Shaping a minibinder against a Paenibacillus DUF402 protein

The binder covered a largely helical patch on a DUF402 domain-containing protein from Paenibacillus, where stretches near the two ends of the chain came together. The patch offered proline, leucine and isoleucine on one side, threonine and serine on the other, and acidic residues along an edge.

The target sequence: MDPYQHCVIRSSKHDGSIHRIWQHNWLIPAPLLIPQHAALGFKVTINFETPIVEASGKVWMSQVPAVSFFLPGQWYNVVALLEEGGIRYYCNLASPFAWDSELLTYIDYDLDVIRLPDGSREVVDEDEFELHKAKYDYPRDVQEHVLQGLDELLLRMDEQAVPFDDEVIIAYYETWRTSL

The starting binder, 70 residues long: MLKRYLIVFIIEYKNKKGKVKYALKPFKVDAETEDDAYEEALEGFKEFLEENKIKFADILNVKTVRLKIN

The two are predicted to dock like this:
């Protein structure tokens, strides 16, 4: 019996074309989530040394453990990379995730926020967002949701609100490693 | 017959500022029953509590998951 369910994570562009695929991820079973995460309905996944497929079809292997957080209805997701110097958060502005059996999907909306172990953070790819907004003719409501999501993400990062808790994230990874 | 269990202690506590915090401490134990696995994990957990000066009364929950034996 395998308590961690395998899943594929697939991001797409607004037109439905493939953006990136993480091939092997392990969903934390709800009983092993802290109450705060379980009550909010988070899906939390772990991967380590997983094949990543790029839009070009190039495949490479991830090098560091990742704990990823997906909240229903939220216009960003949070990837915590457990690097040797501390956790680097890589947060994507994206549509709310969808779940279908063993597949987690979302639409990438270009903007990302990176938070370093020292607490500094940076919004990146603003130029890509402007380019794709025009190229794909993003609906007004999509643009508003993305920008509202960015504001919420930055506020939660600055407050160290859920899910920005390094100790819990490390414990999730160590619990998964102990289960292997 | 031995079975393999993952015993996870989930600890809720308040830090000095009164903010609710969580810790998780997992144990992998081979035992004949879930109760036996829990008791073995509990001994290791008591050692963890002493090392970190965590009172037992702060334990929020204990979760047990049956693992596959390879």
């Amino acid at each position: 019996m395998d308590p961690y369910q395998h899943c594929v994570i697939r991001s797409s562009k607004h037109d439905g074309s493939i953006h990136r695929i993480w091939q092997h991820n392990w969903l934390i079973p709800a009983p092993l989530l802290i109450p705060q995460h379980a009550a909010l309905g988070f899906k939390v996944t772990i991967n380590f040394e997983t094949p990543i497929v790029e839009a070009s079809g190039k495949v490479w292997m991830s090098q560091v453990p990742a704990v990823s957080f997906f909240l229903p209805g939220q216009w960003y997701n949070v990837v915590a990379l457990l690097e040797e110097g501390g956790i680097r958060y890589y947060c994507n502005l994206a549509s709310p995730f969808a779940w279908d059996s063993e597949l987690l999907t979302y639409i990438d909306y270009d903007l990302d926020v990176i938070r370093l172990p020292d607490g500094s953070r940076e919004v990146v790819d603003e130029d890509e967002f402007e380019l794709h907004k025009a190229k794909y003719d993003y609906p007004r409501d999509v643009q508003e949701h993305v920008l509202q999501g960015l504001d919420e993400l930055l506020l939660r990062m600055d407050e160290q609100a859920v899910p920005f808790d390094d100790e819990v994230i490390i414990a999730y990874y160590e619990t998964w490693r102990t289960s292997l | 017959m031995l079975k393999r269990y993952l015993i996870v202690f989930i600890i809720e506590y308040k830090n000095k500022k009164g903010k609710v915090k969580y810790a998780l401490k997992p144990f992998k134990v081979d035992a004949e029953t879930e109760d036996d696995a829990y008791e073995e994990a509990l001994e290791g957990f008591k050692e963890f509590l002493e090392e970190n000066k965590i009172k037992f009364a702060d334990i929020l929950n204990v979760k047990t998951v049956r693992l596959k034996i390879n």

All structures and binding outcomes here were computed predictions, and none was measured in an experiment.

The binder laid three strands across the patch. Its Val8, Tyr22, Leu24, Leu60, Lys63 and Val65 covered the target's stretch from Pro31 to Gln36. Its Leu6, Pro26, Lys28 and Leu67 met the end of the target's last helix, around Thr178 and Ser179, while its Lys21 formed a salt bridge with target Asp165. A script chose the mutations, applying each set to the running best binder.

The first candidate was Phe27His/Lys28His/Leu67Gln. Phe27 had grazed target Thr178, Lys28 had hydrogen-bonded to the backbone of target Thr178 and Leu180, and Leu67 had rested against target Pro3 and Ser179. The variant was predicted to bind far worse. His28 kept the bond to Thr178 but not to Leu180, Gln67 only brushed Pro3, and binder Leu6 lost its packing. The hold on the helix end probably loosened, though no single mutation could be blamed.

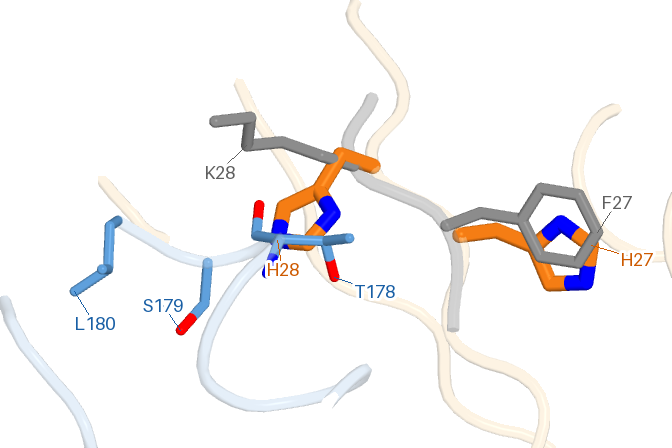
Lys28His and Phe27His near target Thr178, Ser179 and Leu180, with old side chains gray, new ones orange and target residues blue. Dashes in these pictures mark polar contacts in a single prediction; the text goes by what most predictions agree on, which may be fewer bonds.

Lys21Arg changed the residue paired with target Asp165. In the prediction it seemed to hurt binding badly, and the binder could not be placed with confidence. Arginine preserves the positive charge, so the known contact offered no explanation.

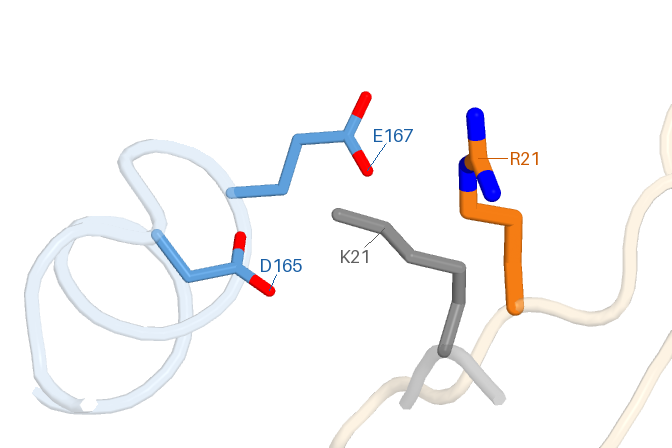
Lys21Arg, overlaid on the earlier pose, beside target Asp165 and Glu167.

Tyr13Trp/Lys21Arg/Lys68Pro combined that mutation with changes at Tyr13, which had skimmed target Glu167, and Lys68, which had skimmed target Met1. The set made for a better predicted binder and became the running best. Arg21 formed salt bridges with target Asp165 and Glu167, Pro68 leaned on target Asp2, and binder Lys19 bonded to the backbone of target Gln160. Trp13 had no lasting contact. Arginine's broad charged group can span neighboring acids, but given its result alone, the gain apparently needed one or both companions.

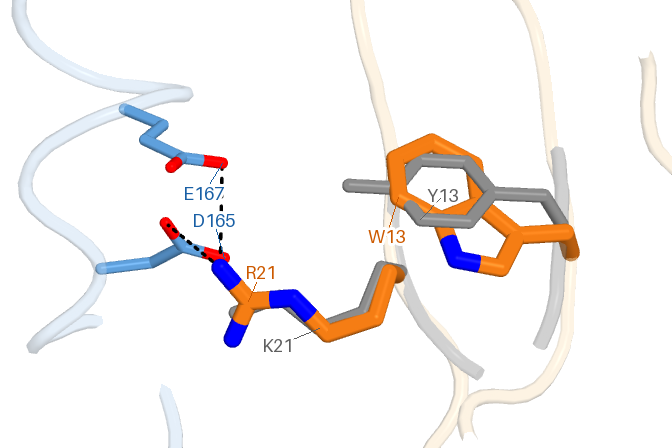
Lys21Arg and Tyr13Trp with target Asp165 and Glu167.

Next came Leu6Val/Glu12Lys/Arg21Met. On the target, Leu6 had pressed against Thr178 and Ser179, Glu12 had brushed Pro35, and Arg21 had held the acidic edge. This variant was predicted to bind far worse, with no reliable placement. Methionine cannot form salt bridges and valine has less reach than leucine, so either might have contributed, as might the charge reversal.

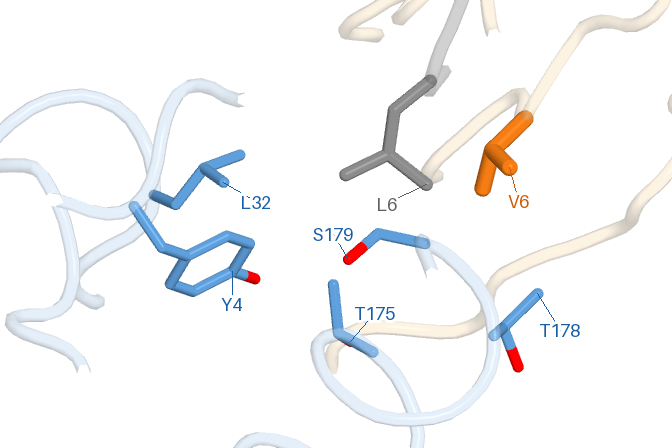
Leu6Val among target Leu32, Thr175, Thr178 and Ser179.

Leu24Phe/Lys63Arg/Pro68Ala altered the leucine lying on target Ile34, Ala171 and Tyr172, the lysine on target Pro31 and the proline on target Asp2. Together they seemed to hurt modelled binding severely. Phe24 kept the same partners and Arg63 gained a bond to the Pro31 backbone, but Ala68 made only glancing contact. Binder Tyr22 also left target Gln36, and binder Lys28 lost its bond to target Thr178. The bulkier residues may have shifted the sheet.

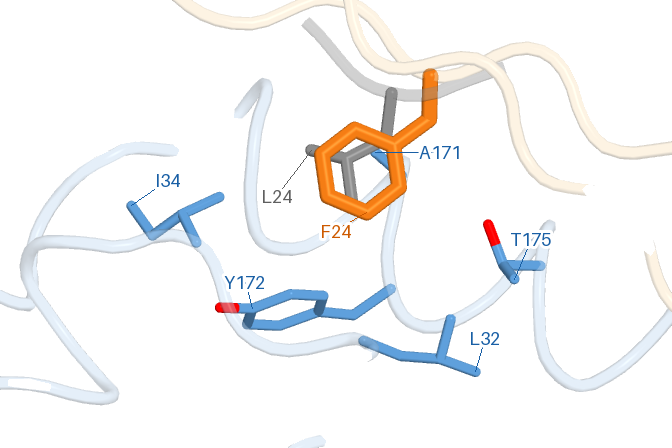
Leu24Phe against target Ile34, Ala171 and Tyr172.

Lys63Gln changed only the lysine resting on target Pro31. It made for a worse binder in the calculation. Gln63 touched target Pro31 and Leu32, and some packing appeared elsewhere, but binder Leu24, Val65 and Pro68 let go of target Ile34, Leu32 and Asp2, respectively. That trade may have been unfavorable.

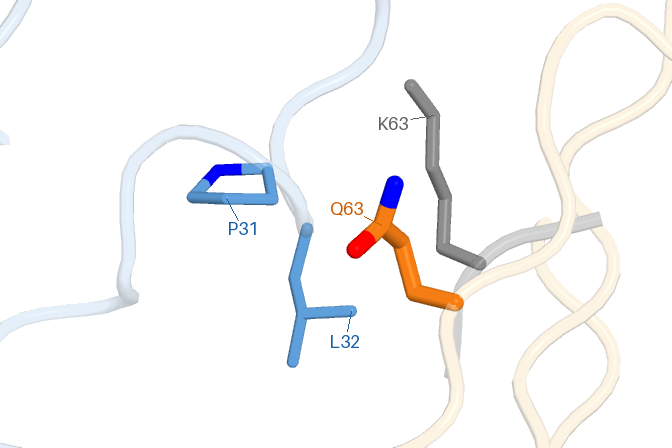
Lys63Gln beside target Pro31 and Leu32.

In Val8Thr/Lys19Asn/Arg66Val, the old valine had sat on target Leu32, the lysine had bonded to target Gln160, and the arginine had grazed target Met1 and Pro3. The variant was expected to bind about as well and was not kept. Thr8, similar to valine in shape, still touched Leu32. The Gln160 bond and some packing near the start of the target chain disappeared, perhaps offset by gains such as binder Ile10 reaching target Leu32 and Ile34.

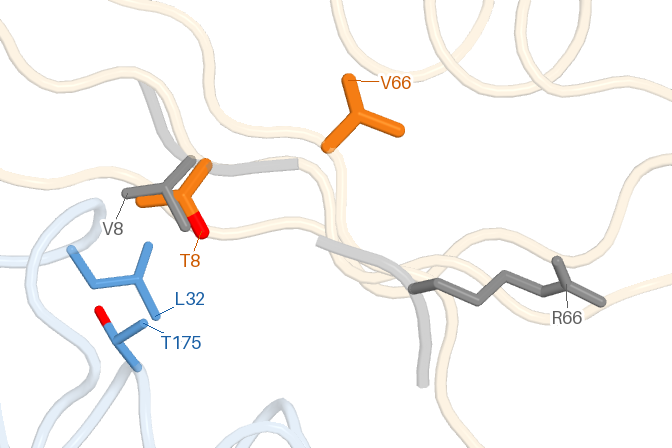
Val8Thr and Arg66Val, shown with target Leu32 and Thr175.

Lys46Glu reversed a charge on the binder's helix, at a position with no persistent target contact. It seemed not to matter for predicted binding, and the running best stood. Glu46 also stayed clear of the target, which probably explained the indifference.

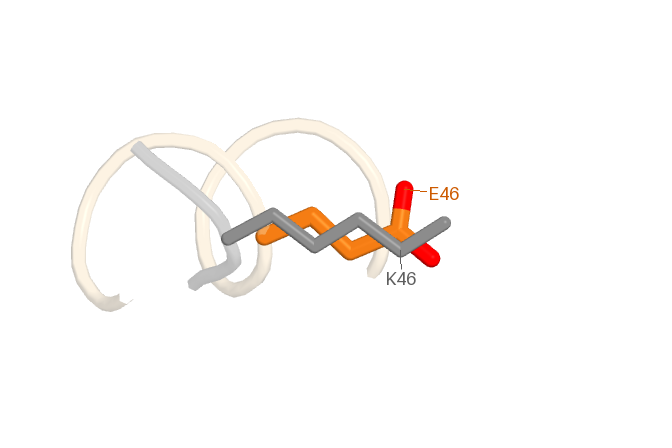
Lys46Glu, with no target residue close enough to draw.

Phe56Tyr added a hydroxyl to a binder loop residue that had no regular partner on the target. It made for a far worse predicted binder, whose position on the target was uncertain. Interface contacts did not explain this, although the hydroxyl might have disturbed the binder's own packing.

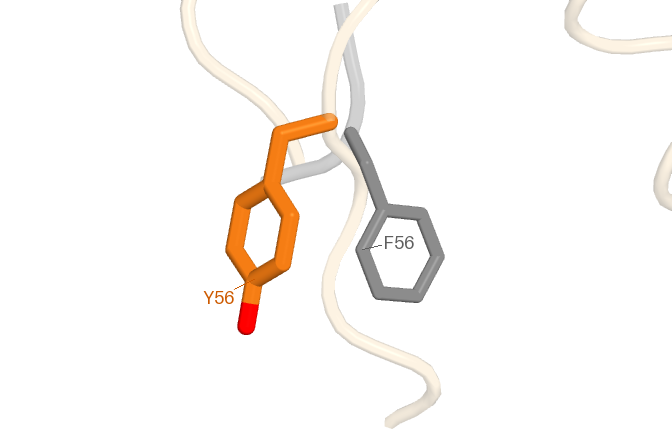
Phe56Tyr, overlaid on the earlier pose, with no target residue nearby.

Lys28Tyr replaced the lysine that lay against target Thr178 and bonded to the backbone there and at Leu180. The variant was computed to bind far worse, and no dependable pose emerged. A flexible, positively charged side chain suits the exposed carbonyl oxygens at a helix end, and a stiff aromatic ring probably could not substitute.

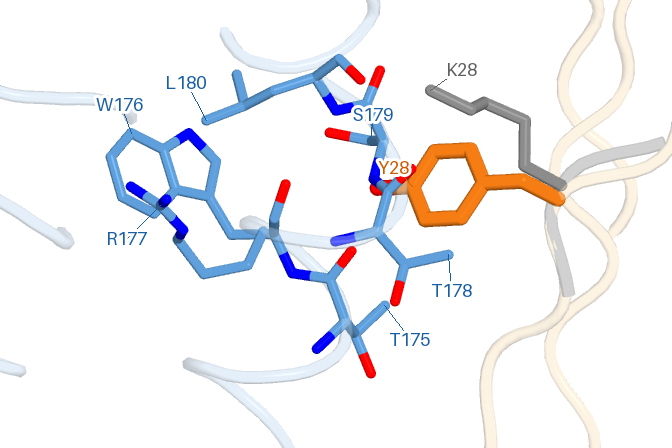
Lys28Tyr, overlaid on the earlier pose, by target residues Thr175 through Leu180.

Ile54Glu put an acid in place of a hydrophobic residue on the binder's helix that had no stable target contact. It seemed to help predicted binding and was carried into the running best. Glu54 did not engage the target either. Binder Val8 gained packing on target Thr175, binder Ile10 reached target Leu32, and binder Lys63 bonded to the backbone of target Pro31. Meanwhile, the bonds to target Gln160 and Thr178 lapsed, and binder Leu24 left target Ile34. The benefit was presumably indirect, perhaps through how the sheet settled.

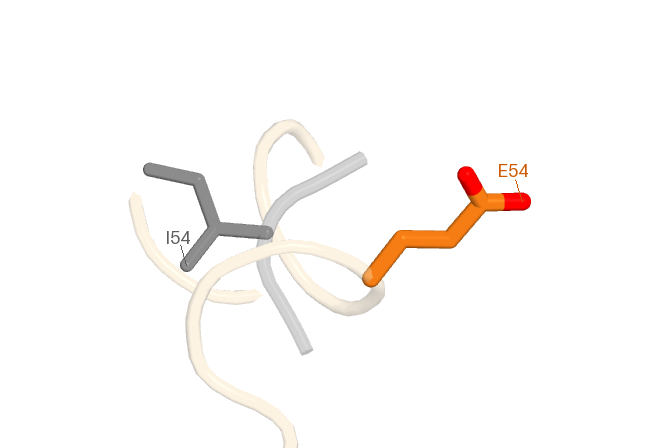
Ile54Glu, with the earlier binder overlaid on the variant's pose and no target residue nearby.

Leu6Ile/Tyr22Asp/Pro26Ala spanned the patch. On the target, Leu6 had covered Thr178 and Ser179, Tyr22 had covered Ile34 and Pro35, and Pro26 had covered Thr175 and Thr178. The combination made for a far worse binder in the model. Ile6 and Ala26 kept their partners, while Asp22 retained Ile34 but lost Pro35. Trading a ring for a charge on that hydrophobic surface was a plausible cause, though it was not tested alone.

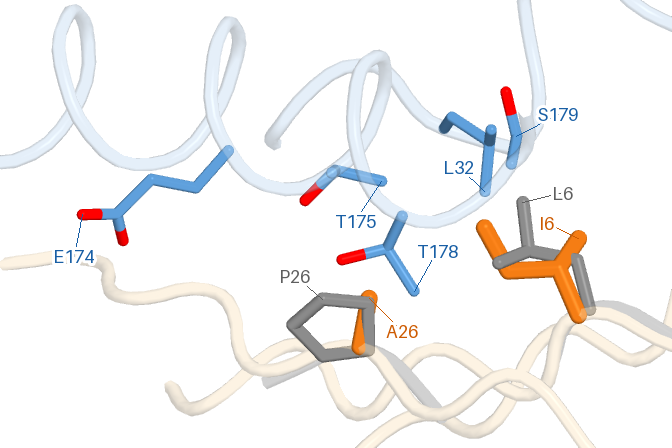
Leu6Ile and Pro26Ala near target Thr175, Thr178 and Ser179.

Pro26Asn/Val65Met/Asn70Glu changed the same proline, the valine on target Pro31 and Leu32, and the terminal asparagine that brushed target Met1. The variant was predicted to bind far worse. Asn26 added hydrogen bonds to target Thr175 and Thr178, and Met65 kept its partners, but binder Val8 lost Thr175. The new bonds may not have repaid the cost of shedding water or losing proline's rigidity, although the other mutations could also have been responsible.

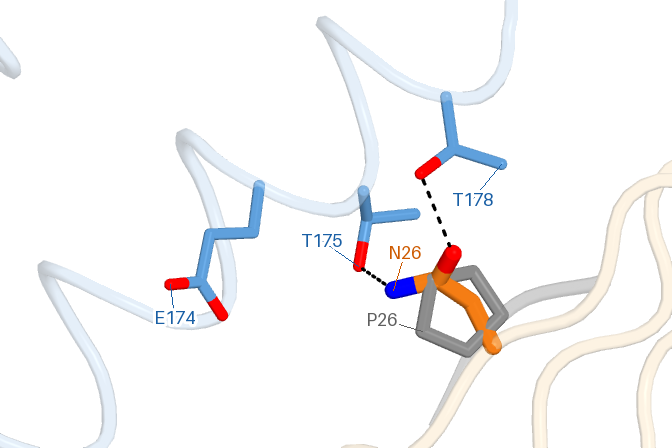
Pro26Asn beside target Glu174, Thr175 and Thr178.

Lys63Asn shortened the residue that now bonded to the backbone of target Pro31. It seemed to make little difference to computed binding and was not adopted. Asn63 had no consistent target contact, suggesting that the bond was dispensable.

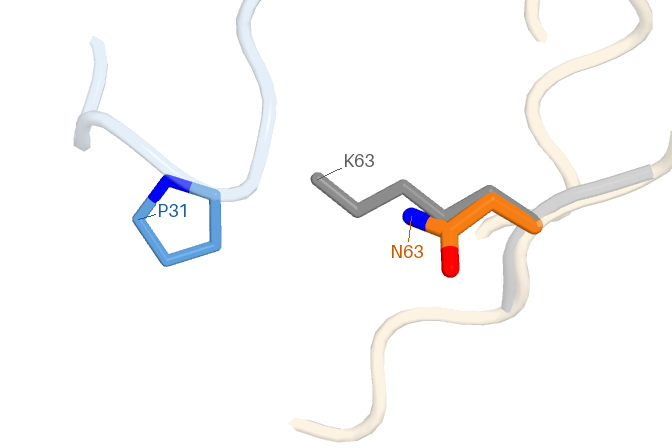
Lys63Asn next to target Pro31.

Arg21Lys/Leu42Lys/Thr64Val reverted the arginine paired with target Asp165 and Glu167 and changed two residues without steady target partners. It made for an essentially unchanged predicted binder, leaving the running best in place. Lys21 held only Asp165, so arginine's extra reach appeared unnecessary in this setting.

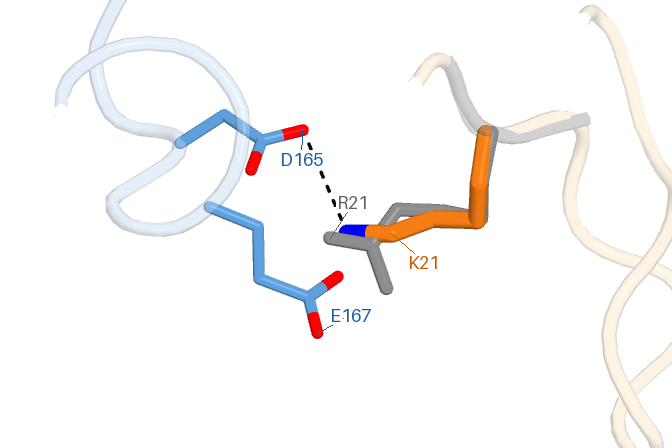
Arg21Lys with target Asp165 and Glu167.

Pro68Arg replaced a proline that by then only grazed target Met1 and Pro3. The variant was expected to bind about as well and was set aside. Arg68 lay against Met1, but contact with the tip of the target chain probably added little.

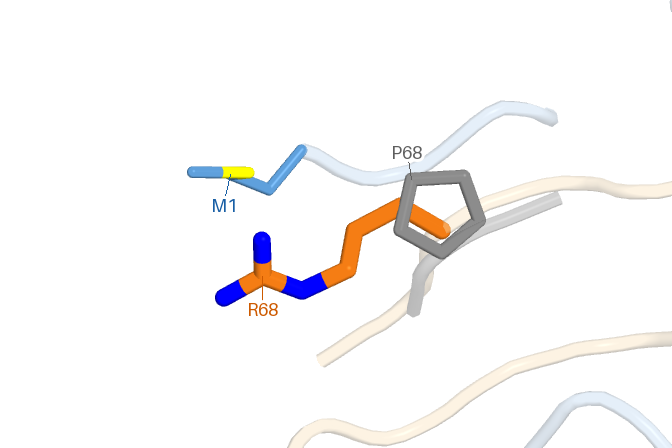
Pro68Arg beside target Met1.

The best design overall carried Tyr13Trp/Lys21Arg/Ile54Glu/Lys68Pro. It was predicted to bind far better than the start, with a confidently modelled interface that also included a salt bridge from binder Lys55 to target Glu167.

Its sequence: MLKRYLIVFIIEWKNKKGKVRYALKPFKVDAETEDDAYEEALEGFKEFLEENKEKFADILNVKTVRLPIN

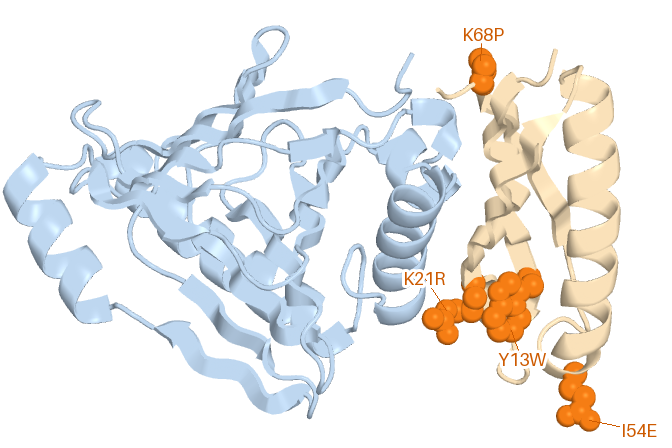
The whole final complex, with the target pale blue, the binder pale orange and the mutated side chains as orange spheres.

For this target, the predictions favored a mostly hydrophobic sheet flanked by positive charges. Aliphatic side chains at binder positions 8, 10, 65 and 67 surrounded target Leu32, and a ring at 22 covered target Ile34 and Pro35. Binder Leu6, Leu24 and Pro26 lay along the target's last helix. At the edges, the favored residues were lysine at binder position 28, for the backbone at the helix end, and a positive side chain at 21, for target Asp165. The choice between lysine and arginine there depended on the rest of the sequence.

The predictions disfavored rings at binder position 28, tyrosine at 56 and glutamine at 63, although asparagine at 63 was tolerated in a later design. Changes to binder Leu6, Tyr22, Leu24 and Pro26 also looked risky, but were seen only in combinations. Extra hydrogen bonds did not reliably improve predicted binding, whereas glutamate at binder position 54 was favored without any steady contact of its own.